Designing a minibinder against a Bacteroides RelE/ParE family protein

A helical surface that mixes small hydrophobic patches with acidic and basic side chains poses an awkward problem: a binder has to cover the nonpolar parts without burying a charge that has no partner. The target here, a Bacteroides plasmid stabilization system protein of the RelE/ParE family, presented such a surface.

Target sequence: MKIKTYPETTQELRKIAAFCKQQWSIEIAHRLIETYQRNKKRLSSNSYMAPIEPLLVNREYVYRGLLIHKYCKVIYRIDETAGIIYIVDVWDTRREPHEI

Starting binder, 94 residues: MSVSKEEIEYIKEVNEELKSGKVSNDDAILYLLIAIYLVVDDEELYEKTLNESFDAIKNYPDFDKIIDKILSISESEEYKEFLREIKEKIKKLQ

In silico complex, binder last:
């Protein structure tokens, strides 16, 4: 399946990476981004790998949350008809989730 | 679906913050590498984003040393290949 990413995702990833660099190291920030890209590639061949996100039930779309790091969860939805996975947000799991 | 305009504007903002001293050299290289890596799967965006970053990266003090430091401690071969490719592309743009 094809992956499409919302702009909010890249903005949030940059914030989480900046936090990782400030708290630990530049190496940990770069590992987070590499882990994200690897898991994004896995979604294209395994779109149902993550569970339905319990904080987003009863929404217009079915959202799934893929925990890629203890501080980082990728929020996505599947459009089976279009053959597209939309990555709609990334959550910093230490903070309250953004509104979608 | 592309965020190319937003990514280009972000890179320009990082460049201005670097010039004005609002962001450290280490932070600037982190943010620019992240911006390029987030679009690595889209060849047109990747090349455009890299070209927009070129002057900041080229003029960044000790760029080669910073990249080599990250290479020496990275455990991810995929990320190491990205960093090597960036290093080579920057050489070709010089």
């Amino acid at each position: 399946m094809k992956i499409k990413t919302y702009p909010e995702t890249t903005q949030e990833l940059r914030k989480i990476a900046a936090f990782c660099k400030q708290q630990w190291s530049i190496e940990i920030a770069h590992r987070l981004i590499e882990t994200y890209q690897r898991n994004k590639k896995r979604l294209s061949s395994n779109s149902y790998m993550a569970p339905i996100e319990p904080l987003l039930v009863n929404r217009e779309y079915v959202y799934r949350g893929l925990l890629i790091h203890k501080y980082c969860k990728v929020i996505y939805r599947i459009d089976e008809t279009a053959g597209i996975i939309y990555i709609v947000d990334v959550w910093d799991t230490r903070r309250e989730p953004h509104e979608i | 679906m592309s965020v190319s305009k937003e990514e280009i504007e972000y890179i320009k903002e990082v460049n201005e913050e670097l010039k004005s001293g609002k962001v450290s050299n280490d932070d600037a290289i982190l943010y620019l590498l992240i911006a390029i890596y987030l679009v690595v799967d889209d060849e047109e965006l990747y090349e455009k984003t890299l070209n927009e970053s070129f002057d900041a990266i080229k003029n960044y003090p000790d760029f080669d040393k910073i990249i080599d430091k990250i290479l020496s401690i990275s455990e991810s071969e995929e990320y190491k290949e990205f960093l090597r490719e960036i290093k080579e592309k920057i050489k070709k743009l010089q």

All structures and binding outcomes below were predicted by computation, and none was measured. Each mutant was made from the incumbent, the best binder up to that point, and compared with it.

The first mutant had aspartate in place of Glu7, methionine in place of Tyr37 and glutamate in place of Lys92. Glu7 had paired with target Arg14, Tyr37 had rested on target Ile33 and Gln37, and Lys92 had no steady contact. The mutant ranked far lower, with no reliable bound pose. A shorter acid or the missing ring could have been responsible.

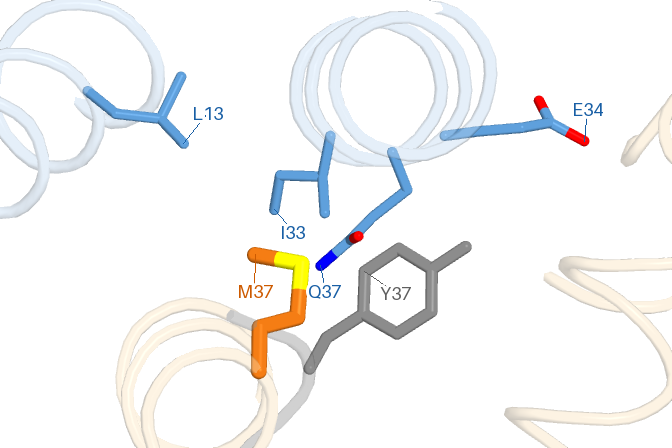
Methionine in place of Tyr37, with the old side chain gray, the new one orange, and target Leu13, Ile33, Glu34 and Gln37 blue. Here and below, any dashes link polar atoms that lie close in one sampled model; the text counts only contacts that most of the models share.

Next came arginine in place of Ile34, which touched target Ile33, and leucine in place of Asp41, a loop residue with no steady partner. This was a far poorer predicted binder and could not be placed confidently. Forcing a charge into a nonpolar contact was a plausible cause.

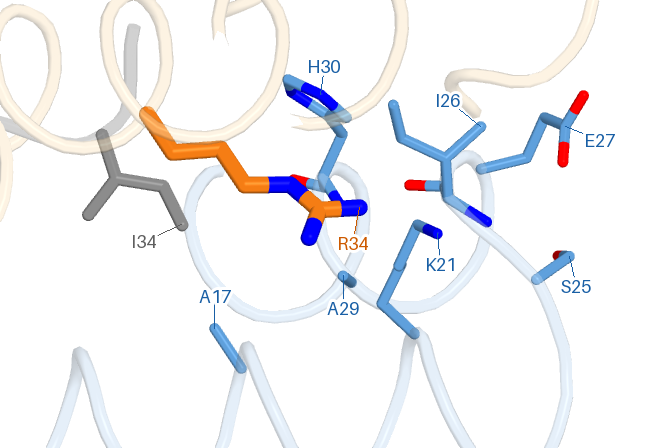
Arginine in place of Ile34, overlaid on the earlier pose, near target Ala17, Ile26 and His30.

Glycine in place of Ala28, which had no steady contact, accompanied methionine in place of Ile70, which lay against target His30 from helix 4. The pair ranked higher and was carried forward. Met70 kept that contact, while binder Ile34 gained target His30 and binder Leu38 gained target Leu13, although some other helix 2 contacts lapsed. The helices may have settled differently, but neither mutation could be credited alone.

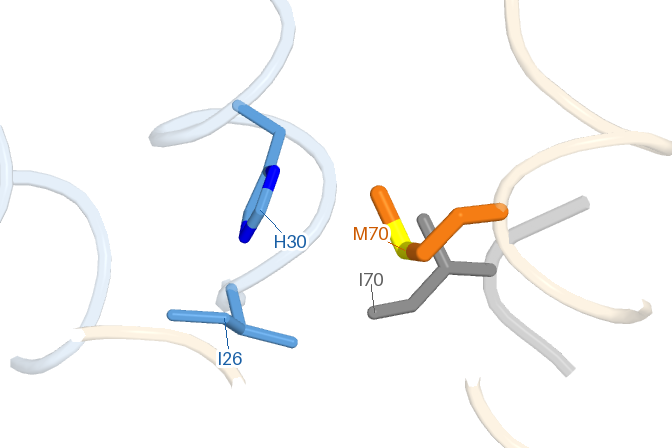
Methionine in place of Ile70, beside target Ile26 and His30.

Another mutant combined glutamine in place of Glu7, phenylalanine in place of Leu30 and arginine in place of Tyr37. On the target, Glu7 had touched Thr10 and Arg14, Leu30 had met Ile26 and His30, and Tyr37 had met Ile33 and Gln37. It ranked far higher and became the incumbent. Phe30 spread across target Ala17, Lys21, Ile26, Ala29 and His30. Arg37 kept a backbone hydrogen bond with target Gln37 and added a salt bridge to target Glu34. Gln7 hydrogen-bonded to target Arg14, whose salt bridge passed to binder Glu6. The broader ring and the new charge pair probably helped, though their shares were unknown.

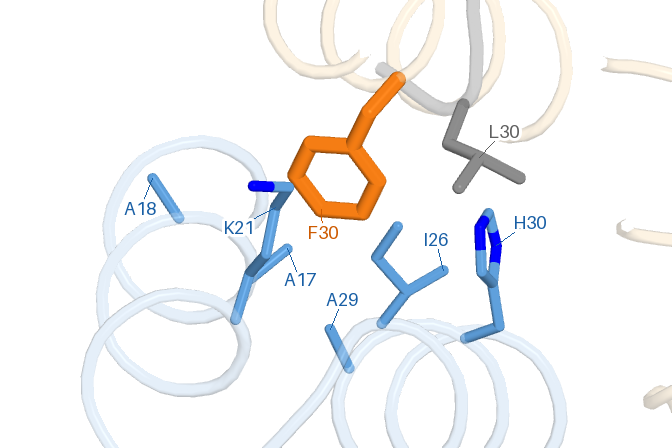
Phenylalanine in place of Leu30, among target Ala17, Lys21, Ile26, Ala29 and His30.

Glutamate in place of Phe30 then removed that ring from its patch, alongside glycine in place of Ala35, which grazed target Arg14, and alanine in place of Val40, which had no steady contact. The ranking was about unchanged, and the incumbent stayed. Glu30 lay against target Lys21 and Ile26 and formed a salt bridge with the lysine, which may have compensated for the lost packing.

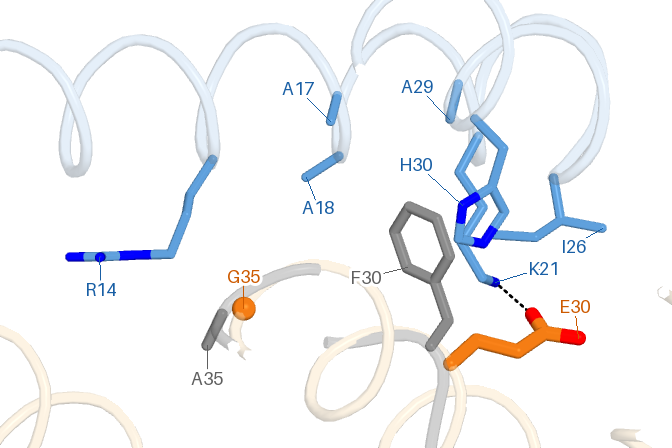
Glutamate in place of Phe30 and glycine in place of Ala35, with target Arg14, Lys21 and Ile26.

Leucine in place of Phe30 was tried with methionine in place of Ile34 and valine in place of Thr49. Next to the ring's patch, Ile34 had touched target Arg14, Ala17, His30 and Ile33; Thr49 had no steady partner. A much poorer predicted binder resulted. Leu30 reached only target Ile26 and His30, and Met34 only target His30 and Ile33. Both had withdrawn from the target helix bearing Ala17, a likely source of the loss.

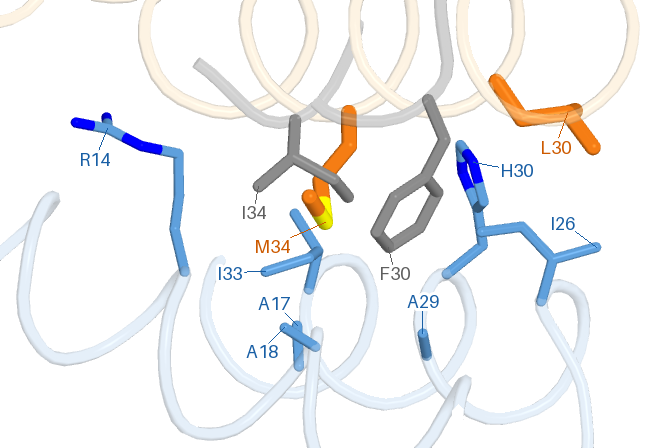
Leucine in place of Phe30 and methionine in place of Ile34, with target Ala17, Ile26, His30 and Ile33.

Serine went in place of both Ile34, which lay between the target's helices, and Arg37, the partner of target Glu34. This mutant ranked lower. Ser34 only brushed target Ile33, and Ser37 kept the backbone bond to target Gln37 without the salt bridge. Serine was presumably too short for either job.

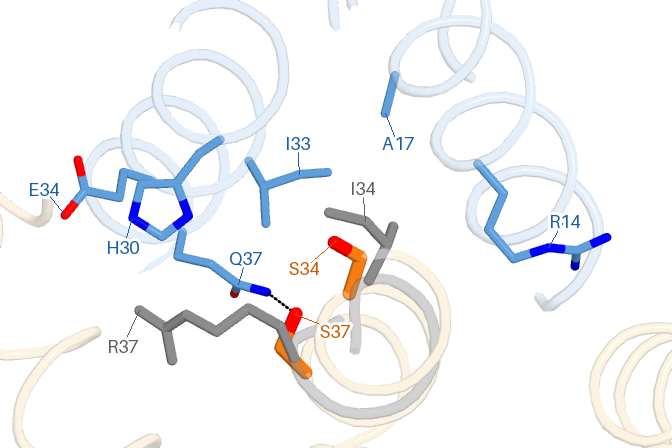
Serine in place of Ile34 and Arg37, with target Ile33, Glu34 and Gln37.

Leucine in place of Val3, which touched target Pro7, came with aspartate in place of Ser76, a loop residue against target Glu34. The result was a better predicted binder, and both mutations were kept. Leu3 reached target Thr10 as well as Pro7, and Asp76 formed a salt bridge with target Arg38 despite lying near the like charge of target Glu34. Either the longer reach or the new pairing could have explained the gain.

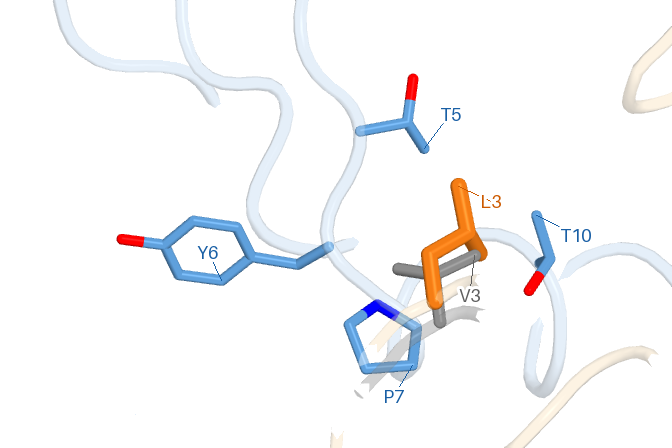
Leucine in place of Val3, near target Thr5, Tyr6, Pro7 and Thr10.

The following mutant carried threonine in place of Glu6, which engaged target Pro7, Gln11 and Arg14, and glutamine in place of Ile34, which touched target Arg14, Ala17 and His30. It fell far below the incumbent. Thr6 retained only packing against target Gln11, and Gln34 met only target Ile33. The lost salt bridge and a polar amide in a nonpolar seat were both plausible costs.

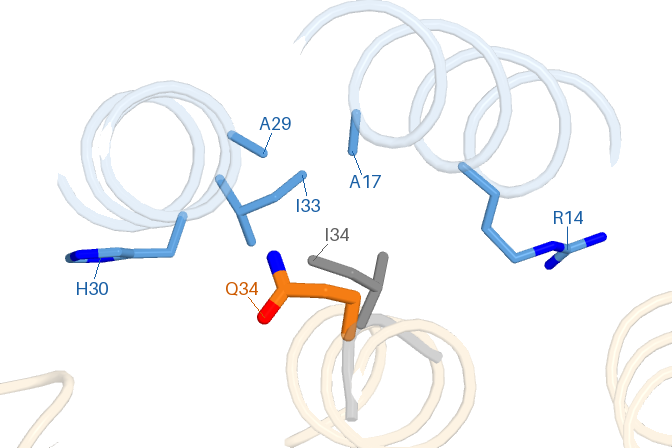
Glutamine in place of Ile34, with target Arg14, Ala17, His30 and Ile33.

Isoleucine in place of Ser2, which grazed target Pro7, was paired with arginine in place of Glu78, which bridged to target Arg38. The mutant ranked far lower. Neither new residue held a steady contact, and the binder shifted on the target. Reversing the charge beside target Arg38 probably turned attraction into repulsion.

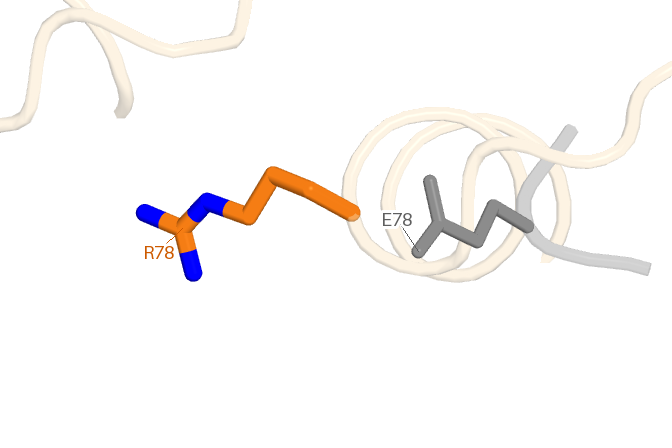
Arginine in place of Glu78, with the old binder overlaid on the new pose.

Tyrosine in place of Arg37 came with arginine in place of Tyr79. Arg37 had engaged target Ile33, Glu34 and Gln37, while Tyr79 had hydrogen-bonded to target His30 and leaned on target Glu34. Predicted binding was far poorer, with no dependable pose. Earlier designs had accommodated Tyr37, which cast some suspicion on Arg79, though losing the salt bridge may also have mattered.

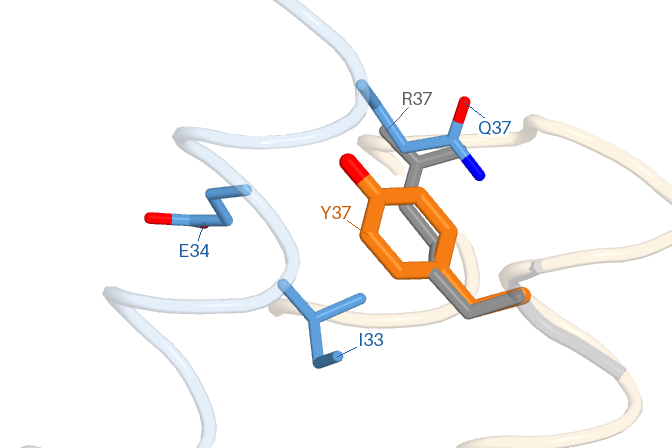
Tyrosine in place of Arg37, beside target Ile33, Glu34 and Gln37.

Leucine in place of Ala35, barely in reach of target Arg14, was combined with isoleucine in place of Arg37, the partner of target Glu34. This ranked far lower. In a shifted pose, Leu35 skimmed target Thr10, Ile37 held only target Gln37, and binder Leu3 lost its contacts. The missing charge or the added bulk may have unseated the binder.

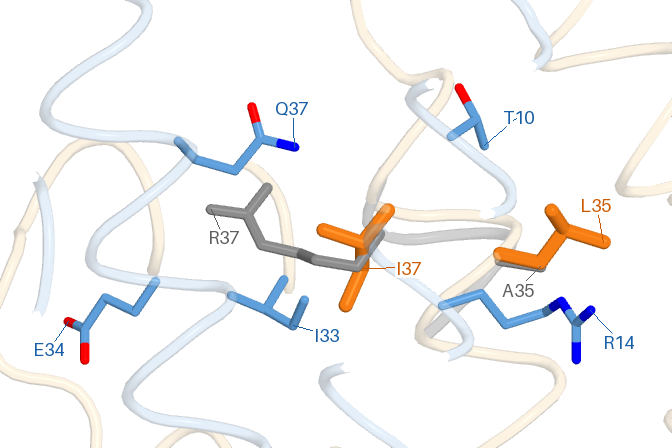
Isoleucine in place of Arg37 and leucine in place of Ala35, with target Thr10, Arg14, Glu34 and Gln37.

Helix 5 received threonine in place of Glu78, which paired with target Arg38, and phenylalanine in place of Tyr79, which contacted target His30 and Glu34. The mutant was a far poorer predicted binder without a trustworthy pose. It lacked both a carboxylate and the tyrosine hydroxyl, suggesting that at least one of those polar groups mattered.

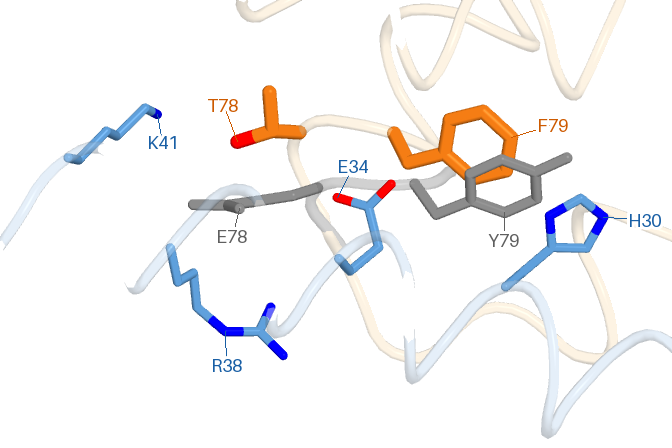
Phenylalanine in place of Tyr79 and threonine in place of Glu78, overlaid on the earlier pose, with target His30, Glu34 and Arg38.

Alanine in place of Glu6, the partner of target Gln11 and Arg14, accompanied tyrosine in place of Leu38, which nestled among target Thr10, Leu13, Ile33 and Tyr36. The ranking dropped steeply, and no convincing complex emerged. Tyrosine may have been too large for that hollow, and alanine could not supply the acid's bonds.

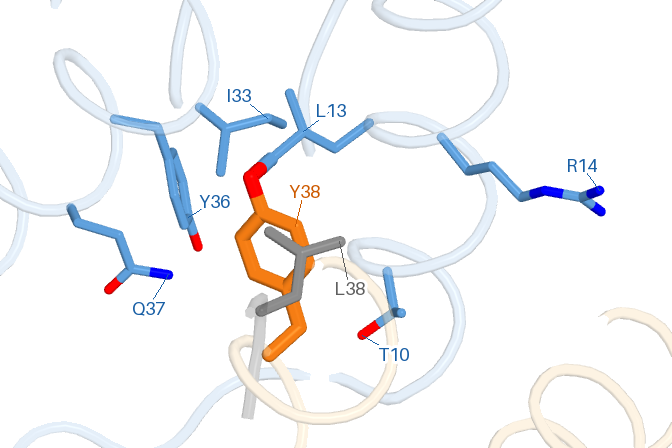
Tyrosine in place of Leu38, among target Thr10, Leu13, Ile33 and Tyr36.

Then came tyrosine in place of Phe30, lysine in place of Asp41 and phenylalanine in place of Tyr79. Phe30 had covered the patch around target Ala17 and Ile26, Asp41 by now paired with target Lys40, and Tyr79 bonded to target His30. The mutant ranked far lower and its placement was uncertain. A buried hydroxyl, a reversed charge and a lost hydrogen bond were all possible explanations.

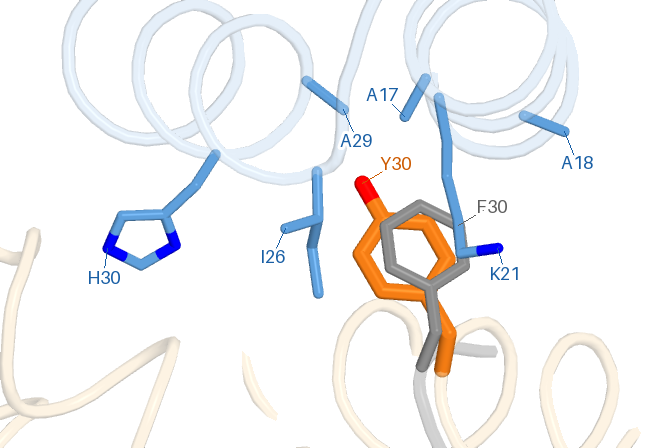
Tyrosine in place of Phe30, with target Ala17, Ala18, Lys21 and Ile26.

Tyrosine in place of Ile34 was joined by lysine in place of Ala35 and alanine in place of Glu78. Ile34 had touched target Arg14, Ala17 and His30, Ala35 had grazed that arginine, and Glu78 had paired with target Arg38. Predicted binding was much poorer, and no pose was reliable. Crowding, repulsion from target Arg14 or the lost salt bridge could each have contributed.

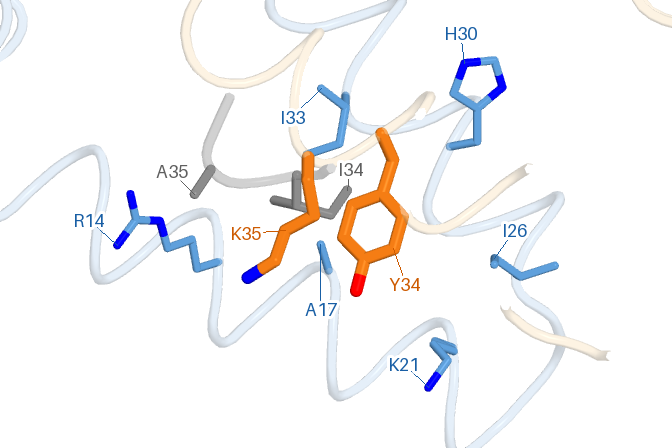
Tyrosine in place of Ile34 and lysine in place of Ala35, near target Arg14, Ala17 and His30.

A further mutant had glutamine in place of Leu3, glutamate in place of Asp27 and asparagine in place of Ser74. Leu3 had covered target Pro7 and Thr10, Asp27 had bridged to target Lys21, and Ser74 had brushed target Glu27. It ranked lower. Gln3 kept target Pro7 and hydrogen-bonded to Thr10, but the binder's Glu27 scarcely met target Lys21, and Asn74 only grazed target His30. The longer acid may have suited the salt bridge less well.

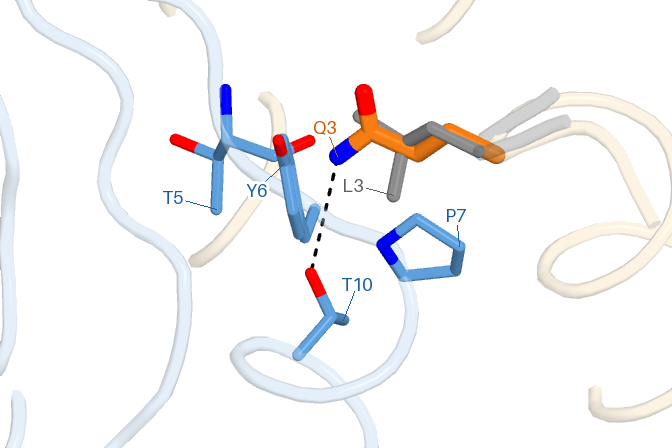
Glutamine in place of Leu3, near target Pro7 and Thr10.

Lysine in place of Glu6 came with threonine in place of Asp27 and histidine in place of Ile73. The two acids had paired with target Arg14 and Lys21 respectively, and Ile73 had skimmed target Glu27. This was a far poorer predicted binder. Lys6 touched only target Pro7, Thr27 hydrogen-bonded to target Lys21, and His73 rested on target Glu27. Those contacts apparently could not make up for the lost charge pairs.

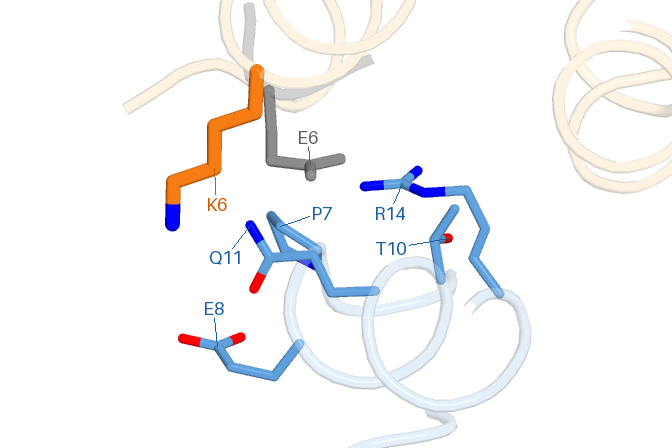
Lysine in place of Glu6, with target Pro7, Gln11 and Arg14.

Aspartate in place of Ser2, at the fringe of target Pro7, was tried with arginine in place of Phe30, whose patch included target Ala17, Lys21 and Ile26. The mutant ranked far lower, with no settled pose. Glutamate had been tolerated at binder position 30, so a positive charge beside target Lys21 seemed a likelier problem than polarity itself.

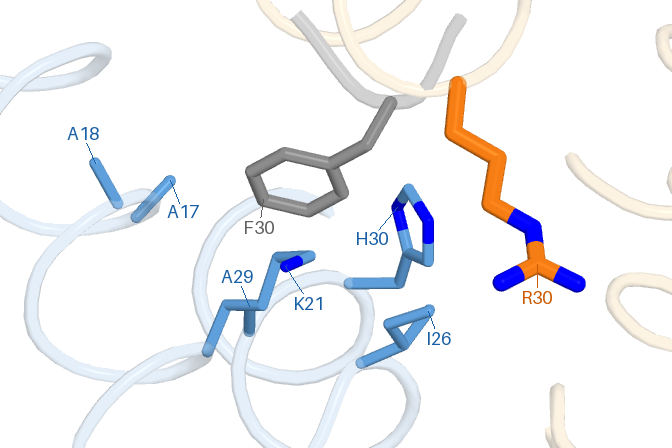
Arginine in place of Phe30, overlaid on the earlier pose, with target Ala17, Lys21 and Ile26.

The best design overall was the incumbent carrying Leu3, Gln7, Gly28, Phe30, Arg37, Met70 and Asp76. It ranked far higher than the start, and its interface was predicted with confidence.

Final sequence: MSLSKEQIEYIKEVNEELKSGKVSNDDGIFYLLIAIRLVVDDEELYEKTLNESFDAIKNYPDFDKIIDKMLSISEDEEYKEFLREIKEKIKKLQ

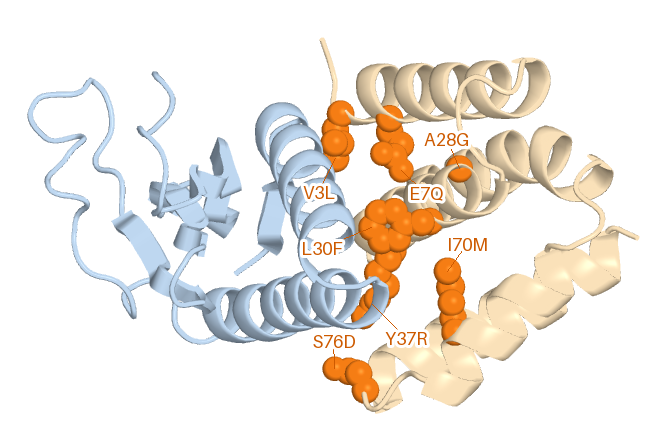
The whole final complex, with the target pale blue, the binder pale orange and side chains that differ from the start as orange spheres.

The predictions favored a nonpolar core on binder helix 2: phenylalanine at 30 spanning target Ala17 and Ile26, isoleucine at 34, and leucine at 38 against target Leu13 and Tyr36. Leucine at binder position 3 extended the packing to target Pro7 and Thr10. Around that core they favored matched charges, with binder Glu6 facing target Arg14, Asp27 facing target Lys21, Arg37 facing target Glu34, Asp41 facing target Lys40, and Asp76 and Glu78 facing target Arg38. Binder Tyr79 supplied a hydrogen bond to target His30.

Because mutations always came in groups, these preferences remained inferences. On the binder, the predictions argued against positive charge at 6, 30 or 78, polar or bulkier replacements at 34, large side chains at 35, tyrosine at 38, and giving up Arg37 or the hydroxyl of Tyr79.